The target is a DUF4911 domain-containing protein from Myxococcales.

Target sequence: MSRPGPTRERHHACIHPLTYKYFFRREQVGEIWALLGERYGELHAGGPFGIMEIRSERLILRATMGGNPITVIRTRHCTRADVEELHRLIGFVDDGADEA

Starting binder sequence: NKMSKKEEERELKRIEIMLFDIIRNIIRANGDIRAIRILLRRVRRYYPHMRKLRRLLRRLRRAADRGDFDEILRIMREQ

In silico complex, binder last:
């Protein structure tokens, strides 16, 4: 099975095109957020629902309590290379299965 | 000051929408029951005076304490 990598789902309710939620194994979540923080910037978390967010020039990385799934929103500056880098960092293999 | 009944009902609905969406995502992701318990405690702390919310959170907490995800989902559908 896809034990080392996450799966993803398209987030159709979001107004940003090609927004996806990435689902990770429980034991990976802490490590993934550490990697994302090193690459994309400071993690901000708070509020009644424990919203977690990293905002960068290219990507917005958002989750709620537990840090999983991680919603990835592409900013207007995001390129295909930025997404490919993200996928390498989180271990996602894009095989085209969830194309819309 | 005190919220009107109408304001409280609107606020309760907003909280429920966010809470239930987050719980569903936690269950779908990895079933992290500890994350659900922490979330419920956090929401209760932020909104301590909303009686209907407090009752809902207590029901959800009991189900979470038993690890009963089906009951959690059932409670949310009933609302």
């Amino acid at each position: 099975m896809s034990r080392p990598g996450p799966t993803r789902e398209r987030h159709h309710a979001c107004i940003h095109p090609l927004t996806y939620k990435y689902f990770f194994r429980r034991e990976q979540v802490g490590e993934i957020w550490a990697l994302l923080g090193e690459r994309y910037g400071e993690l901000h978390a708070g509020g009644p629902f424990g919203i977690m967010e990293i905002r960068s020039e290219r990507l917005i990385l958002r989750a709620t309590m537990g840090g999983n799934p991680i919603t990835v929103i592409r900013t207007r500056h995001c390129t295909r290379a930025d997404v490919e880098e993200l996928h390498r960092l989180i271990g996602f293999v894009d095989d085209g299965a969830d194309e819309a | 000051n005190k919220m009107s009944k109408k304001e409280e009902e609107r606020e309760l609905k907003r909280i429920e929408i966010m809470l239930f969406d987050i719980i569903r995502n936690i269950i779908r992701a990895n079933g992290d029951i500890r994350a659900i318990r922490i979330l419920l405690r956090r929401v209760r702390r932020y909104y301590p005076h909303m009686r209907k919310l407090r009752r809902l959170l207590r029901r959800l907490r009991r189900a979470a304490d038993r690890g009963d995800f089906d009951e959690i989902l059932r409670i949310m559908r009933e609302q």

Every complex described here was modeled, and every binding outcome is a prediction from those models rather than a measurement.

## Trial 1: G31F

With G31F engineered into the starting design, which served as the first reference, the target was predicted to find it a looser partner. The binder's G31 sat in the loop between helices 1 and 2, without a steady target contact, and the variant could not be placed reliably. Lost contacts do not explain this, but the loop may have needed glycine's backbone freedom.

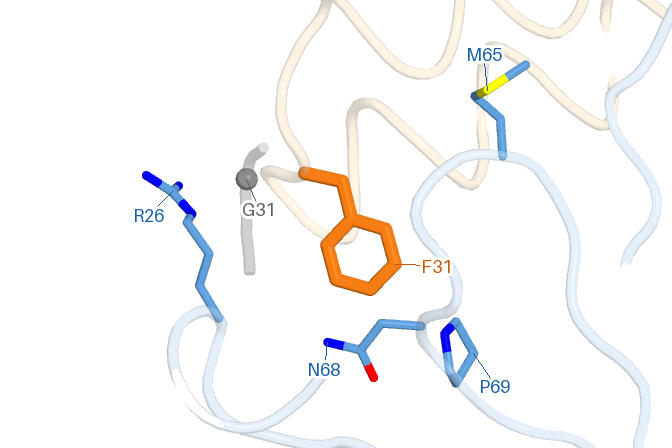
G31F laid onto the reference pose near target R26, M65, N68 and P69, with the old residue gray, the new one orange and target residues blue. Each close-up shows one of several predicted models, with close polar atoms joined by dashes; the text counts only contacts that most of the models share.

## Trial 2: N25I/R42Q

The N25I/R42Q substitutions sharply reduced predicted affinity. On binder helix 1, N25 had hydrogen-bonded to target K21 and rested against P69. On helix 2, R42 had hydrogen-bonded to the backbone of target G47 and lain against M65. Isoleucine's side chain cannot hydrogen-bond, and glutamine lacks arginine's reach and charge. No dependable binding mode emerged, and either mutation could have been responsible.

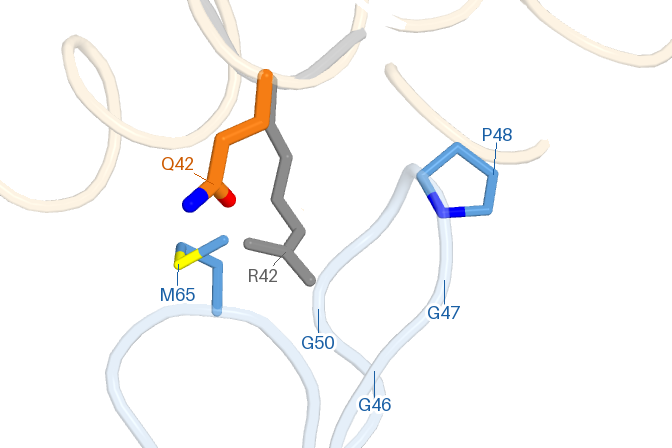
R42Q laid onto the reference pose beside target G47, P48 and M65.

## Trial 3: Y46L

As a result of Y46L, computed affinity fell steeply. The binder's Y46, on helix 2, had covered target G47 and P48, whereas the leucine variant's placement was uncertain. Glycine and proline offer a shallow surface that suits a flat aromatic ring, and a shorter, branched side chain probably could not cover it as well.

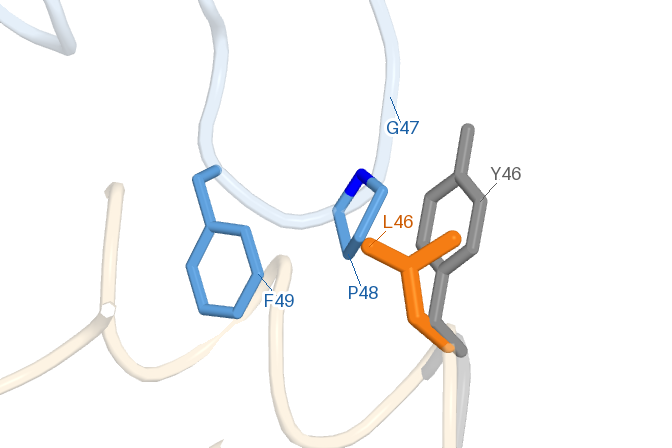
Y46L laid onto the reference pose next to target G47, P48 and F49.

## Trial 4: R28K/D32L

The R28K/D32L variant's modeled affinity was far lower than the reference's. R28, on binder helix 1, had formed a salt bridge with target E9 and leaned on F23, despite the like charge of K21 nearby. The binder's loop residue D32 had only grazed target R26. Lysine kept the charge but lost the flat guanidinium, while leucine removed an exposed acid. The variant had no trustworthy pose, and the two effects could not be separated.

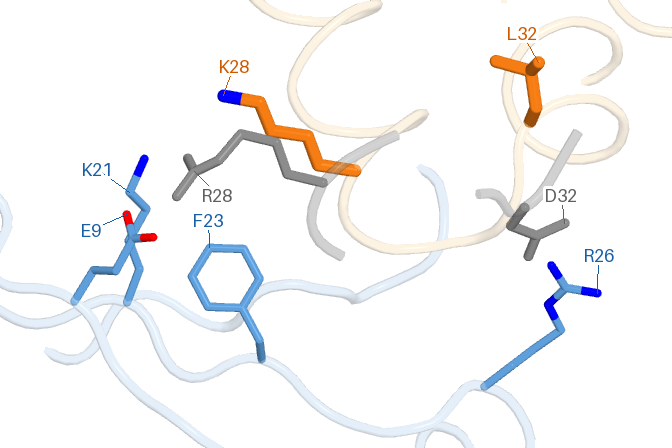
R28K/D32L laid onto the reference pose with target E9, K21, F23 and R26.

## Trial 5: I26V/N30F

On this prediction, I26V/N30F would make binding much weaker. The binder's I26, on helix 1, had just brushed target M65, and N30, in the following loop, had rested on target R26. The model could not position the variant convincingly. A smaller valine might have loosened the helix packing, or a bulky phenylalanine might have disturbed the turn, but neither was tested alone.

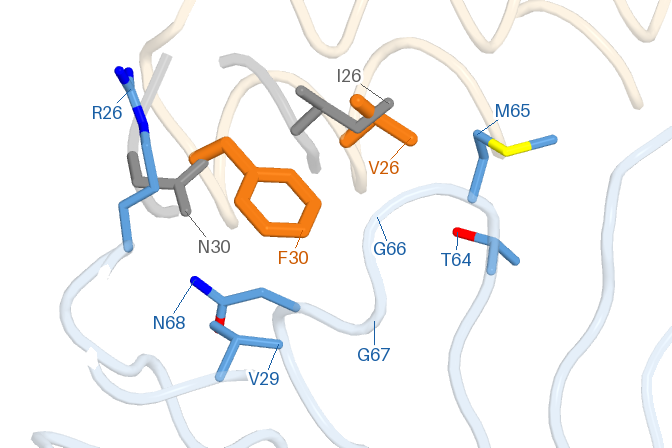
I26V/N30F laid onto the reference pose near target R26, T64, M65 and N68.

## Trial 6: R28F

The predicted affinity conferred by R28F trailed that of the reference. A phenylalanine at binder position 28 could in principle stack on target F23, but it could not replace arginine's salt bridge to E9, and no convincing pose resulted. The charge pair seemed to be worth more than an added ring.

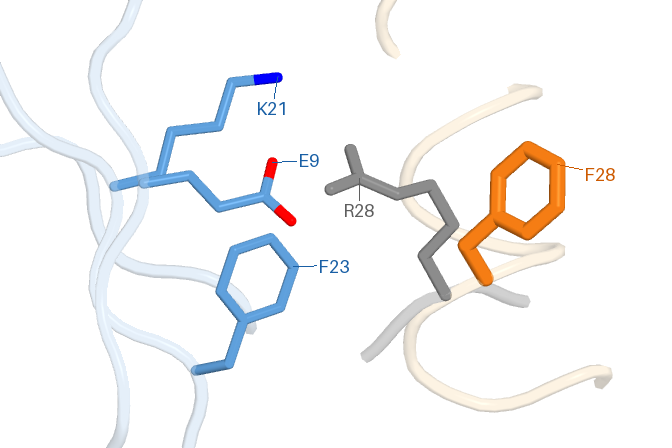
R28F beside target E9, K21 and F23.

## Trial 7: A35L

Once A35L was introduced, the target was predicted to find the binder a tighter partner. A35, on binder helix 2, had sat against target M65, and leucine made only glancing contact with M65 and G66. Elsewhere, binder N25 lost its hydrogen bond to target K21, and binder N30 came off target R26. These contacts do not explain the gain, although leucine may have filled the edge of the interface better. A35L was carried into the new reference.

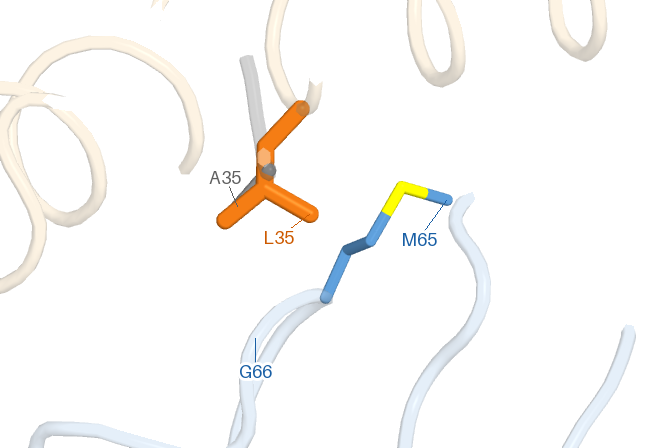
A35L next to target M65 and G66.

## Trial 8: N25D

The N25D substitution greatly enhanced predicted affinity. In the reference, binder N25 still touched target P69 but no longer bonded to K21. Aspartate, nearly identical in shape, kept the P69 contact and formed a salt bridge with K21, while binder R42 gained a contact with target G50. The new charge pair was the likely cause, and it may also have eased the repulsion between target K21 and binder R28. N25D joined the reference.

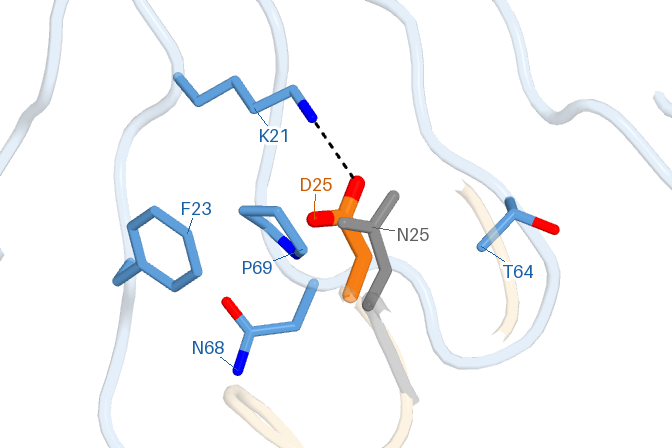
N25D among target K21, F23 and P69.

## Trial 9: I22L/N30E

With I22L/N30E, computed affinity held about steady. On binder helix 1, leucine kept the contacts of I22 with target F49 and T64 and added I51, while binder I26 reached T64. In the loop, N30 had by now been hydrogen-bonding to the backbone of target N68, and E30 instead used its own backbone to bond to target R26. The additional contacts brought no net benefit, so the reference stayed.

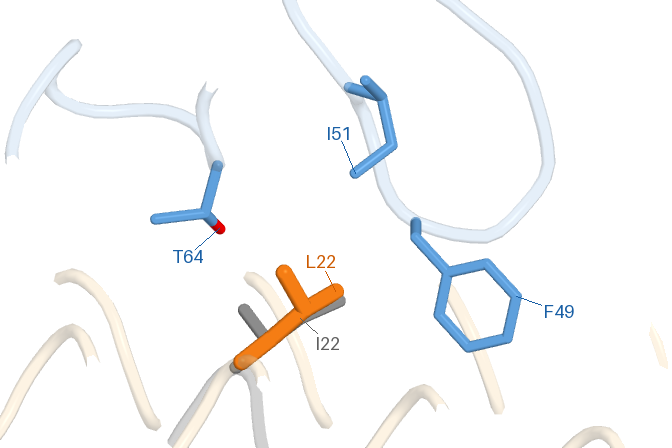
I22L facing target F49, I51 and T64.

## Trial 10: I22T/I38R

The I22T/I38R variant's modeled affinity was higher than the reference's. Threonine at binder position 22 kept target T64 but let go of F49, and on helix 2, R38 lay against target M65 as I38 had. Binder I15 also left target F49, and binder R42 left G50.

Sparser contacts do not account for the gain. Polar groups may have suited these sites if they were partly exposed, with arginine's aliphatic stem still covering the methionine, but neither mutation could be credited alone. Both entered the reference.

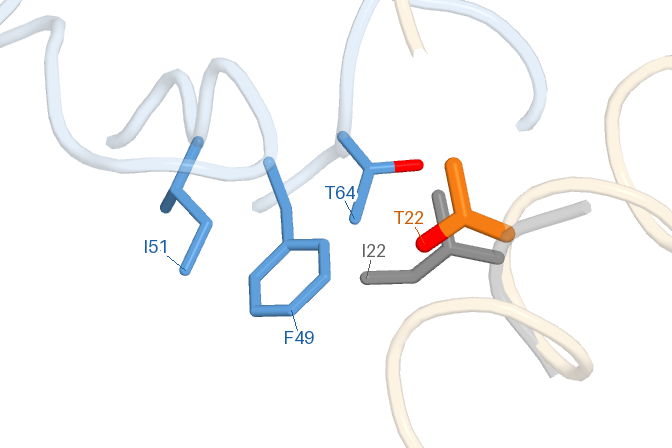
I22T near target F49, I51 and T64.

## Trial 11: Y47R

According to the prediction, Y47R would weaken binding substantially. The binder's Y47, in the loop after helix 2, had rested on target P48, while arginine found no lasting contact. The binder shifted, its R42 leaving target P48 and its Y46 leaving target G47. The ring against the proline had probably held this end of the interface in register.

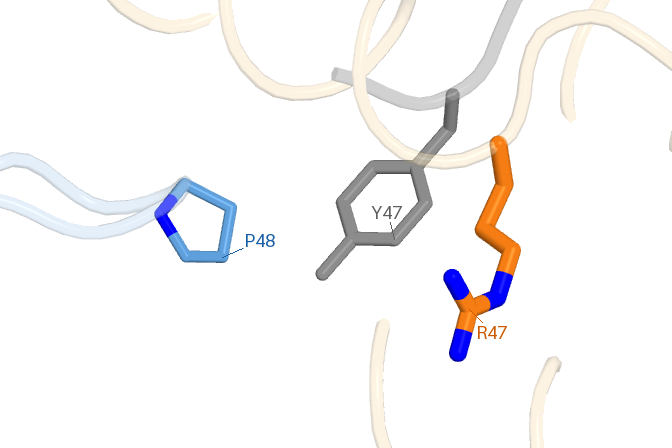
R47 and the original tyrosine of the Y47R mutation beside target P48.

## Trial 12: R28I

The computed affinity with R28I fell short of the reference's. Isoleucine at binder position 28 still touched target F23 and removed the like charge near K21, but it gave up the salt bridge to E9. Together with R28F, this suggested that hydrophobic contact alone could not make up for the charge pair.

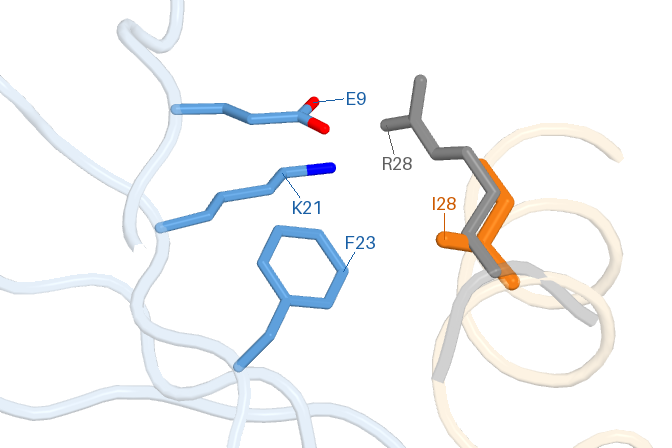
R28I with target E9, K21 and F23.

## Trial 13: L39I

With L39I built into the binder, the target was expected to hold it more loosely. Both side chains, on binder helix 2, contacted target F49 and M65, and binder L19 even gained a contact with F49, so the contacts leave the loss unexplained. Isoleucine branches closer to the backbone and may have fitted between the two target residues less comfortably.

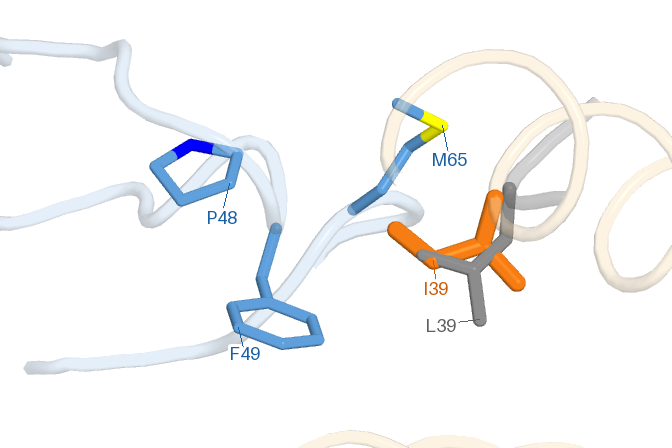
L39I near target P48, F49 and M65.

## Trial 14: Y46F

The Y46F substitution was roughly neutral for predicted affinity, and the reference was kept. Phenylalanine covered target G47 and P48 just as the binder's tyrosine had, although binder L39 lost touch with target M65. Set beside Y46L, this suggested that the ring mattered and the hydroxyl was dispensable.

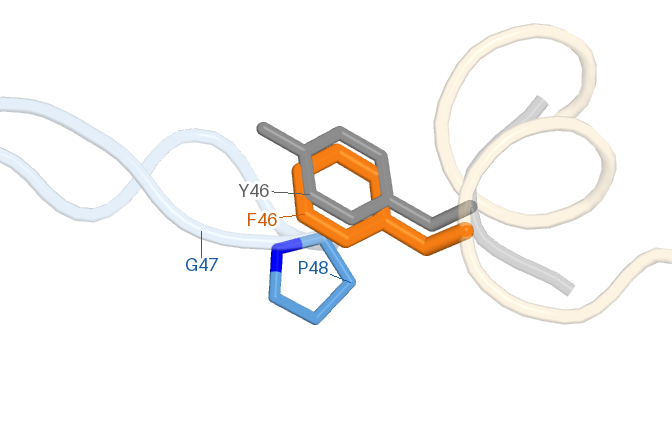
Y46F over target G47 and P48.

## Trial 15: A29L

As a result of A29L, modeled affinity decreased sharply. At the end of binder helix 1, A29 had nestled against target F23 and N68. Leucine touched the same pair, but on helix 2, L35 lost target G66, L39 lost M65 and R42 lost P48. The extra bulk probably acted as a wedge, easing that helix away from the target.

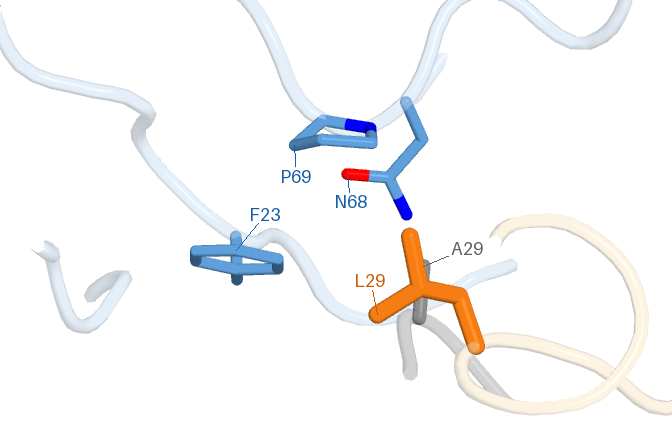
A29L against target F23, N68 and P69.

## Trial 16: A29W

The A29W variant's predicted affinity was far below the reference's. Tryptophan kept target F23 and N68 and reached P69, and binder I15 regained target F49. However, binder D25 lost both P69 and its salt bridge to target K21, and binder R28 lost its bridge to target E9. As with leucine, a larger residue here seemed to displace more valuable contacts.

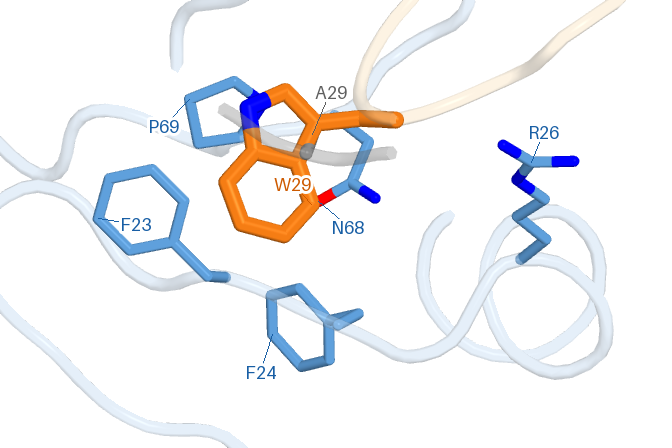
A29W among target F23, R26, N68 and P69.

## Trial 17: L39M/V43A

On this prediction, L39M/V43A would make binding weaker. On binder helix 2, M39 retained target F49 and M65, while A43 still touched F49, as valine had, and added a main-chain hydrogen bond with P48. Binder L19, D25 and R42 also picked up target F49, T64 and G50, respectively. These gains do not explain the decline. Methionine's flexibility or alanine's smaller size may have loosened the fit around F49, but the trial could not distinguish them.

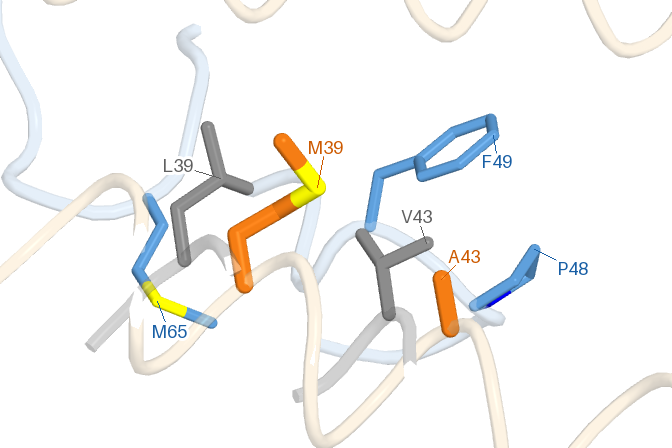
L39M/V43A around target P48, F49 and M65.

## Trial 18: L35F

The predicted affinity conferred by L35F roughly equaled that of the reference. The binder's L35 had by this stage settled against target G66, and phenylalanine did the same. The site apparently tolerated a ring without rewarding it, and leucine was retained.

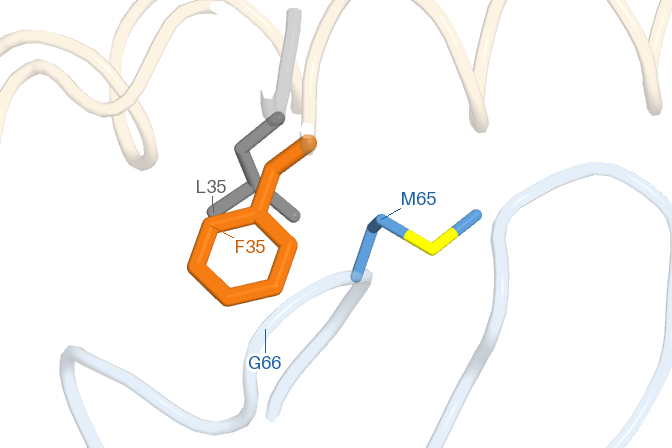
L35F next to target M65 and G66.

## What the target wants

The best design was the one from trial 10, carrying I22T/N25D/A35L/I38R. It was predicted to bind far more strongly than the starting design, with a confidently modeled interface.

Final binder sequence: NKMSKKEEERELKRIEIMLFDTIRDIIRANGDIRLIRRLLRRVRRYYPHMRKLRRLLRRLRRAADRGDFDEILRIMREQ

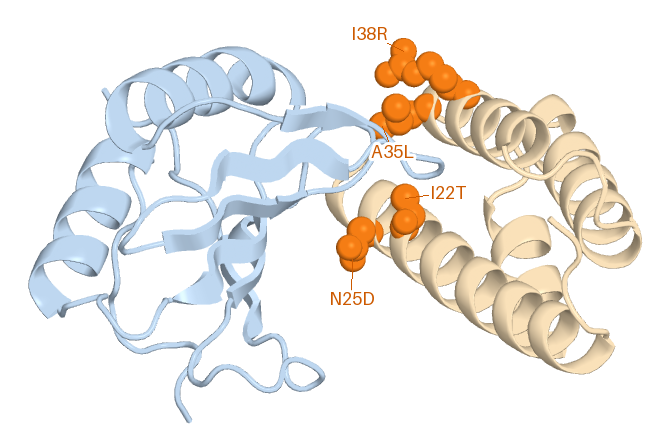
The whole final complex, with the target pale blue, the binder pale orange and the side chains that differ from the start shown as orange spheres.

On binder helix 1, the predictions favor complementary charges: aspartate at 25 for target K21, and arginine at 28 for target E9 and F23. Position 29 is best kept as small as alanine against target F23 and N68, and the nearby loop favors glycine at 31.

Around target F49 and M65, they favor a close hydrophobic fit from binder M18, L39 and V43, with leucine or phenylalanine at 35 beside target G66. Binder T22 against target T64 and R38 against M65 were favored as a pair. Target G47 and P48 appear to want aromatic cover, from tyrosine or phenylalanine at binder position 46 and tyrosine at 47, with binder R42 bonding to the G47 backbone.

The models argue against bulk at binder position 29 or 31, a hydrophobic replacement at 28, isoleucine at 39, and removal of the ring at 46 or 47. They favor well-placed charges and matching shapes over simply adding contacts.